# Mutating a nanobody against a cytidyltransferase-like domain

The target was a cytidyltransferase-like domain-containing protein.

Target sequence: MKTVFVNGTFDILHPGHIELFRVARSLGDRVIVATDSDVKIKKDKGQTKPINDLCYRISMLESIKYIDAVHYFNDRKGLEDLIRVYTPDILLLGNDWENGDVVGKDIVKDVRFLPRVGDYSSSSIIKKILINNLD

Starting nanobody, numbered sequentially along the chain: QVQLVESGGGLVQAGGSLRLSCAASGRTSGIYLMGWFRQAPGKEREFVAVVYWRSGRTDYAHSVKGRFTISRDNAKNTVYLQMNSLKPEDTAVYYCAVYRQLEGESSTLYWGQGTQVTVSS

All structures and outcomes were computed rather than measured, with changes in binding judged by how a structure prediction model scored each variant's interface.

1. The first design carried S29→D in CDR1, where the serine had no steady contact with the target. It was about level with the start by the score, and the start remained the running best. The aspartate found no partner either, which probably explains why the added charge mattered little.

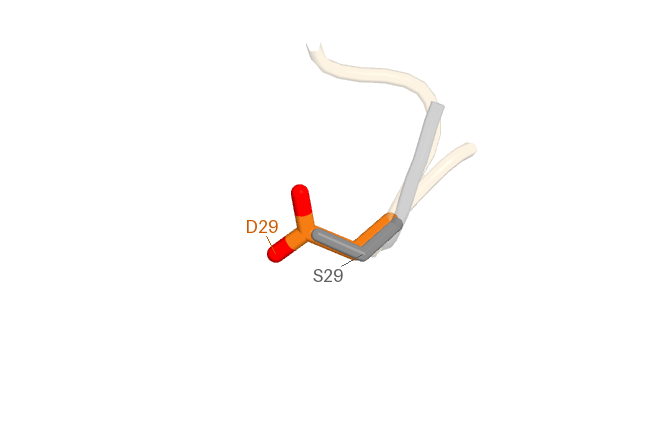
S29→D, with no target residue near enough to draw; in the close-ups, old side chains are gray, new ones orange and target residues blue. Each close-up shows one of several predicted models, with close polar atoms joined by dashes; the text follows the consensus of the predictions, so the two can differ.

2. Next came V50→I + D59→E + L102→R. In CDR2, V50 grazed target V85 and Y86, while D59 formed a salt bridge with target R30 and a hydrogen bond to Y86. The backbone of L102, in CDR3, hydrogen-bonded to target N74. By the model, this design was far less likely to bind, and it could not be placed reliably. Glutamate keeps aspartate's charge but may reach too far, although any of the three mutations could have been responsible.

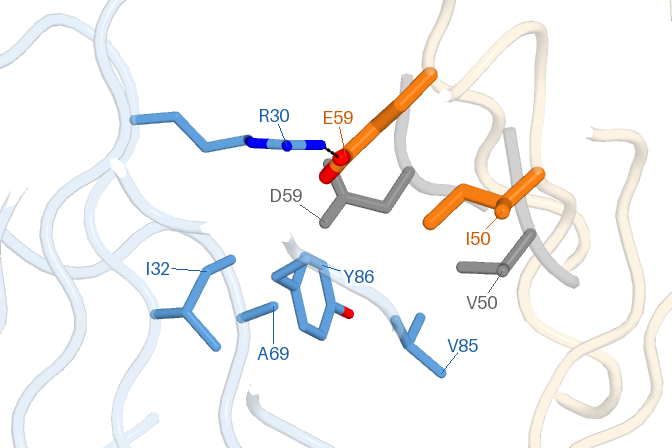
D59→E and V50→I beside target R30, I32, A69, V85 and Y86.

3. D59→E + S107→N + L109→V combined the same change opposite target R30 and Y86 with two in CDR3. There, S107 hydrogen-bonded to target D81 and, through its backbone, to K77, while L109 lay against target V85. The result was far inferior by the score, with no dependable pose. A second loss involving E59 made it a suspect, but the bulkier asparagine or shorter valine might also have fitted poorly.

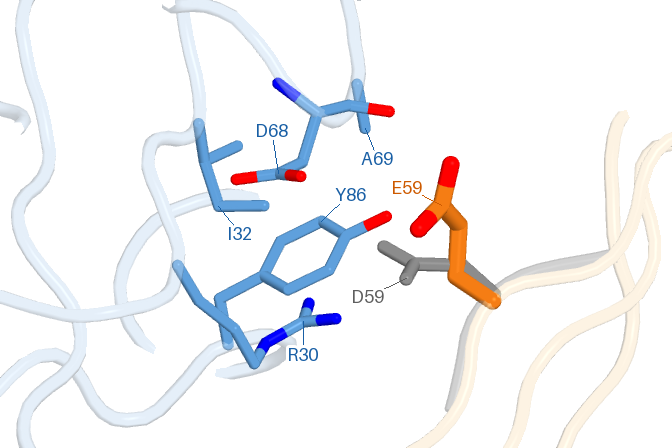
D59→E, overlaid on the earlier design's pose, near target R30, A69 and Y86.

4. This design introduced Y32→W + Y99→W + S106→K. Y32, in CDR1, rested on target H71 and Y72 and hydrogen-bonded to H71. In CDR3, Y99 touched target D81 and L82 and hydrogen-bonded to the G78 backbone, while S106 hydrogen-bonded to target D75. The model rated binding far less likely and settled on no clear arrangement. Three hydroxyls had been traded for larger groups, so both crowding and lost hydrogen bonds were plausible causes.

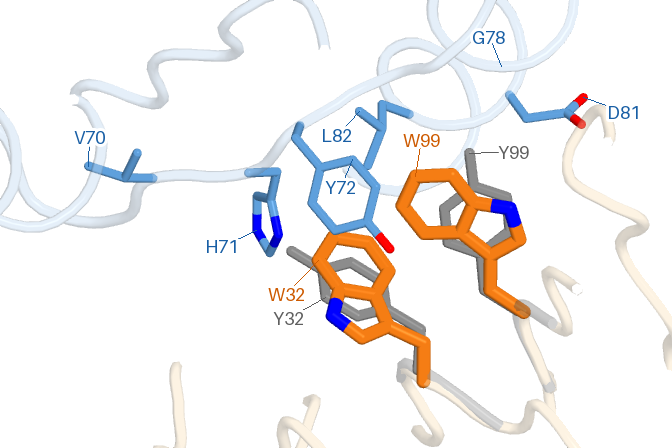
Y32→W and Y99→W, overlaid on the earlier design's pose, with target H71, Y72, G78, D81 and L82.

5. L102→H + E103→L + S107→K altered CDR3 alone. L102 and S107 made the hydrogen bonds to target N74, K77 and D81 described above. E103 lay against target S37, L54 and Y72 and hydrogen-bonded to the D38 backbone and, through its own backbone, to Y72; it also sat near D38's like charge. By the score, the design was much inferior, and its position was uncertain. Any relief from removing that repulsion was apparently outweighed, perhaps by lost polar contacts or the long lysine.

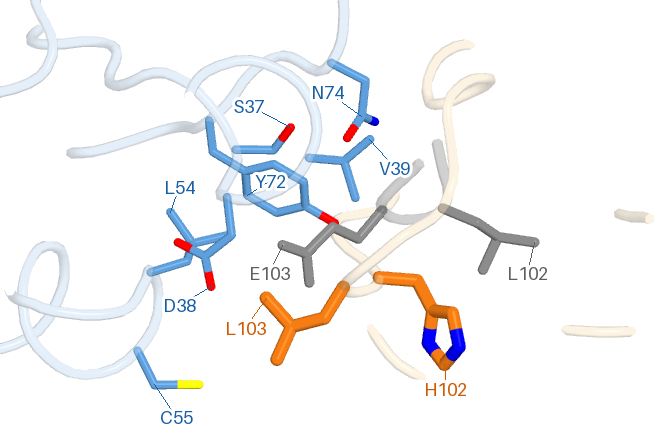
E103→L and L102→H near target S37, D38, L54, Y72 and N74.

6. In L33→F + R57→K + G104→Y, each CDR received one mutation. L33 leaned on target H71, R57 formed a salt bridge with target E62, and the G104 backbone hydrogen-bonded to target N74. Binding became far less likely, by the model, which offered no trustworthy pose. The new rings may have lacked room, or lysine may have paired less well than arginine; the effects could not be separated.

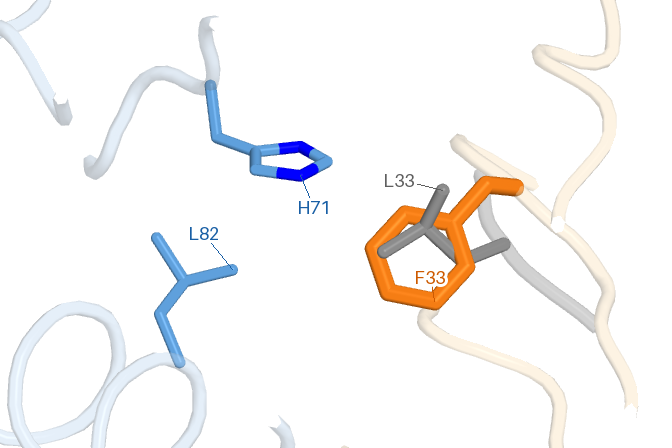
L33→F beside target H71 and L82.

7. Y52→L replaced a CDR2 tyrosine that rested on target H71 and hydrogen-bonded to both H71 and the V70 backbone. This design was superior by the score and became the running best. Leucine still pressed against H71, and binder V50 now met target Y86. However, both tyrosine hydrogen bonds were gone, as were binder L33's packing on H71 and binder D59's bond to Y86. The contacts did not readily explain the gain, though a smaller nonpolar group may have seated more easily.

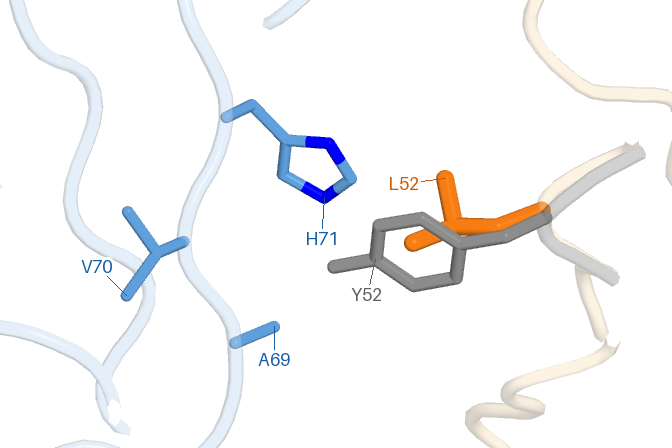
Y52→L next to target A69, V70 and H71.

8. Building on L52, the next design added L33→D, at a CDR1 leucine that now only brushed target H71. The model found it far less likely to bind and could not position it with confidence. Despite its slight contact, leucine may have supported the loop or filled a sheltered space where a charge was costly.

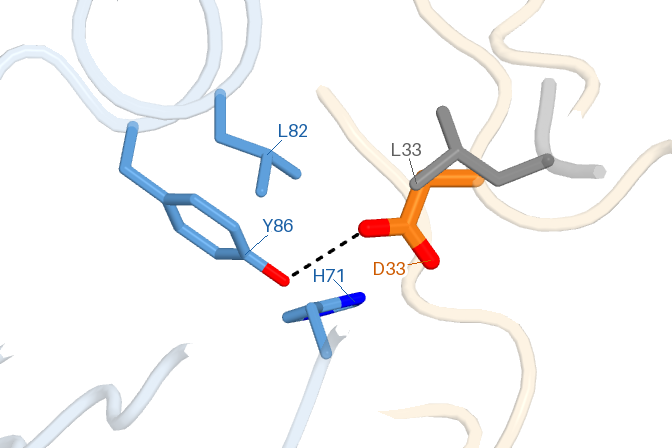
L33→D with target H71, L82 and Y86.

9. E103→W + G104→Q + S106→R returned to CDR3. E103 sat among target S37, D38, L54 and Y72, G104's backbone bonded to target N74, and S106 bonded to target D75. The outcome was far inferior by the score. W103 lay against target L54, C55 and Y72, Q104 met V39, and binder L33 reached V85, but R106 only skimmed N74 and D75. The new packing apparently did not make up for the hydrogen bonds lost from all three positions.

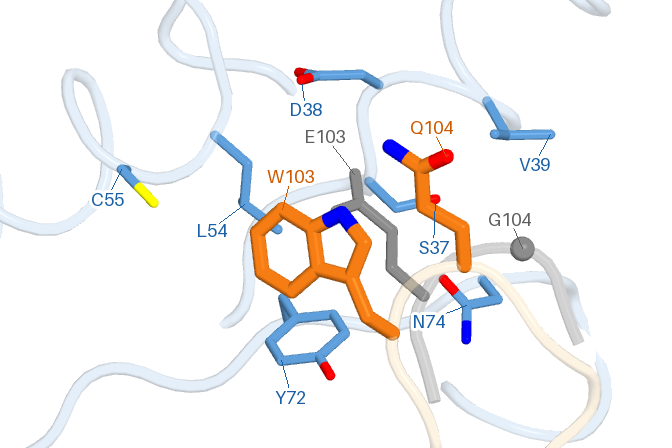
E103→W and G104→Q near target D38, V39, L54, C55, Y72 and N74.

10. The mutations here were R57→S + T108→K + L109→I. R57 paired with target E62; in CDR3, T108 grazed target K77 and D81, and L109 rested on D81 and V85. This design was less likely to bind than the running best, by the model. S57 had no steady partner, K108 remained peripheral, and I109 kept D81 but lost V85. The missing salt bridge and reduced nonpolar contact were both plausible costs.

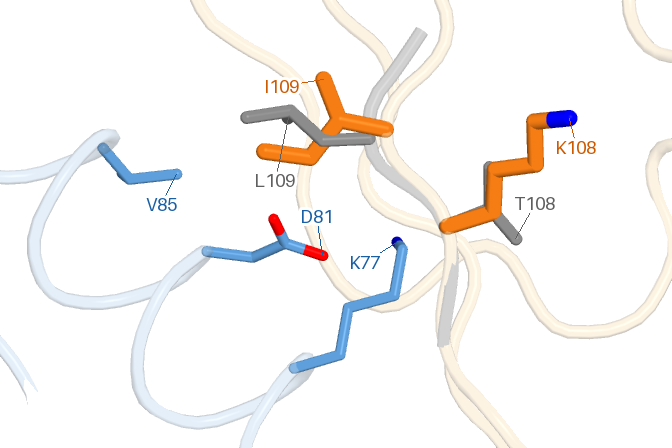
L109→I and T108→K beside target K77, D81 and V85.

11. S107→D changed a CDR3 serine whose backbone hydrogen-bonded to target K77. The score placed the design far below the running best, and no reliable pose emerged. Aspartate may have been repelled by target D75 and D81. Yet designs containing asparagine or lysine here had also fared badly, so a need for a small side chain could fit all three.

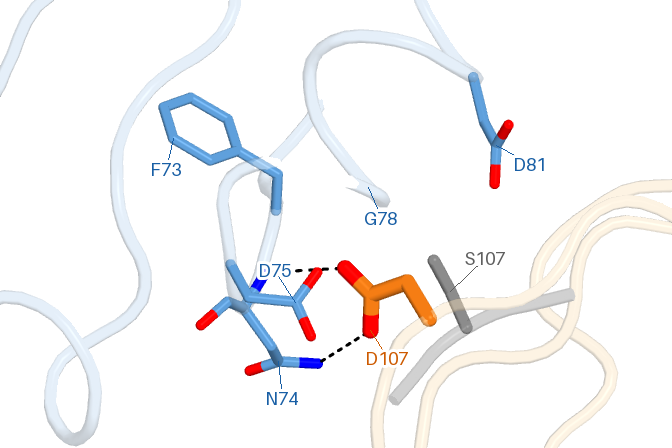
S107→D among target F73, N74, D75, G78 and D81.

12. Y32→S removed the CDR1 ring that lay on target H71 and Y72 and hydrogen-bonded to H71. By the model, binding was much less likely, with the nanobody's placement unresolved. Serine retains a hydroxyl, but presumably could neither reach as far nor replace the ring's broad contact.

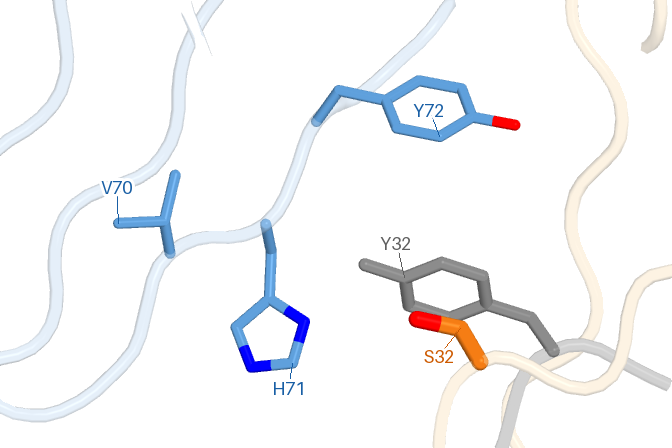
Y32→S facing target V70, H71 and Y72.

13. The following design combined R54→S + Y99→I + T108→G. Binder R54, in CDR2, had no steady contact. Y99 touched target D81 and L82 and bonded to the G78 backbone, while T108 grazed target K77 and D81. Superior by the score, it became the running best. I99 gave up the hydrogen bond but packed against target D81, L82 and V85, while S54 and G108 added no contacts. Binder Y32 gained a bond to the target's Y72 backbone, D59 regained Y86, and H62 met R30. Binder V50, Q101 and L102 each lost a contact. Isoleucine may have suited the helix's nonpolar face, but its contribution was not isolated.

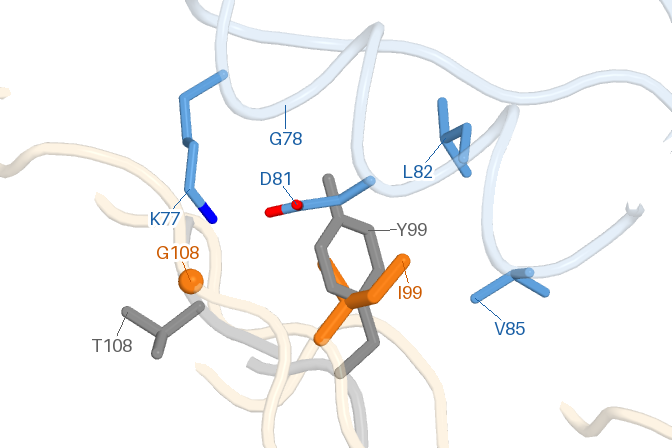
Y99→I and T108→G against target K77, G78, D81, L82 and V85.

14. Y32→F + L52→F + I99→M was made on that new background. Y32 packed and hydrogen-bonded with target H71 and Y72, L52 touched H71, and I99 lay on target D81, L82 and V85. The design proved far inferior by the score and had no convincing pose. Loss of the Y32 hydroxyl was one possible cause, alongside a ring's return at 52 and the more flexible methionine.

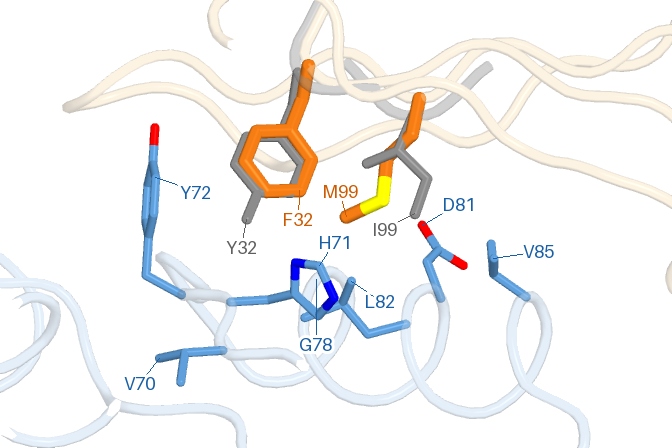
Y32→F and I99→M with target H71, Y72, D81, L82 and V85.

15. In S29→D + L102→P + G104→D, only L102 had touched the target, and just lightly, at N74. The model judged this design more likely to bind, making it the running best. P102 still grazed N74, and neither aspartate had a steady partner. Binder Q101 gained a backbone hydrogen bond to target N74, while binder H62 lost target R30 and binder E103 lost target V39. Since S29→D alone had been neutral earlier, the CDR3 changes were the likelier cause, perhaps through proline stiffening the loop.

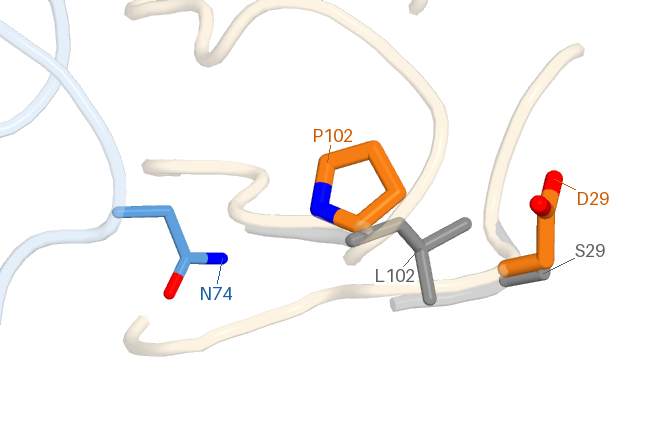
L102→P and S29→D, with target N74.

The best design overall was design 15, carrying S29→D + Y52→L + R54→S + Y99→I + L102→P + G104→D + T108→G. It was far superior to the start by the score, with a confidently predicted interface.

Final sequence: QVQLVESGGGLVQAGGSLRLSCAASGRTDGIYLMGWFRQAPGKEREFVAVVLWSSGRTDYAHSVKGRFTISRDNAKNTVYLQMNSLKPEDTAVYYCAVIRQPEDESSGLYWGQGTQVTVSS

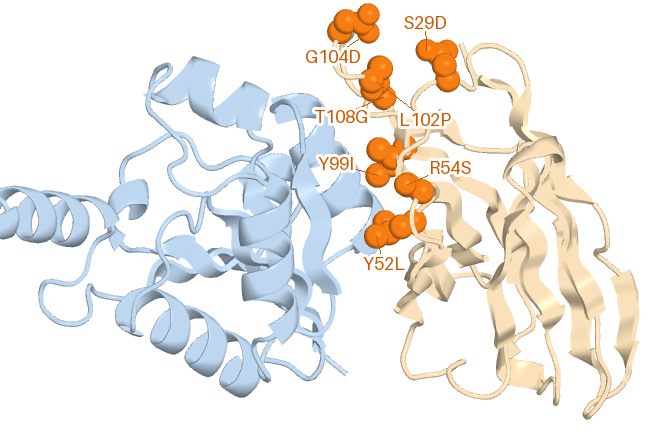
The whole final complex, with the target pale blue, the binder pale orange and side chains that differ from the start as orange spheres.

For this target, the predictions favored a tyrosine at binder position 32, offering both a ring and hydrogen bonding to target H71 and Y72, with leucine preferred over tyrosine at nearby 52. The target helix bearing D81, L82, V85 and Y86 was covered by nonpolar binder residues F37, F47, I99 and L109. Binder R57 and D59 supplied opposite charges for target E62 and R30. In CDR3, Q101 hydrogen-bonded to target Y72 and N74, and the small S107 to target D75.

The predictions argued most directly against serine at binder position 32 and aspartate at 33 or 107, each tested alone. Combined mutations gave weaker grounds for avoiding glutamate at 59, replacement of R57 or L109, and bulky residues at 103, 104 and 106.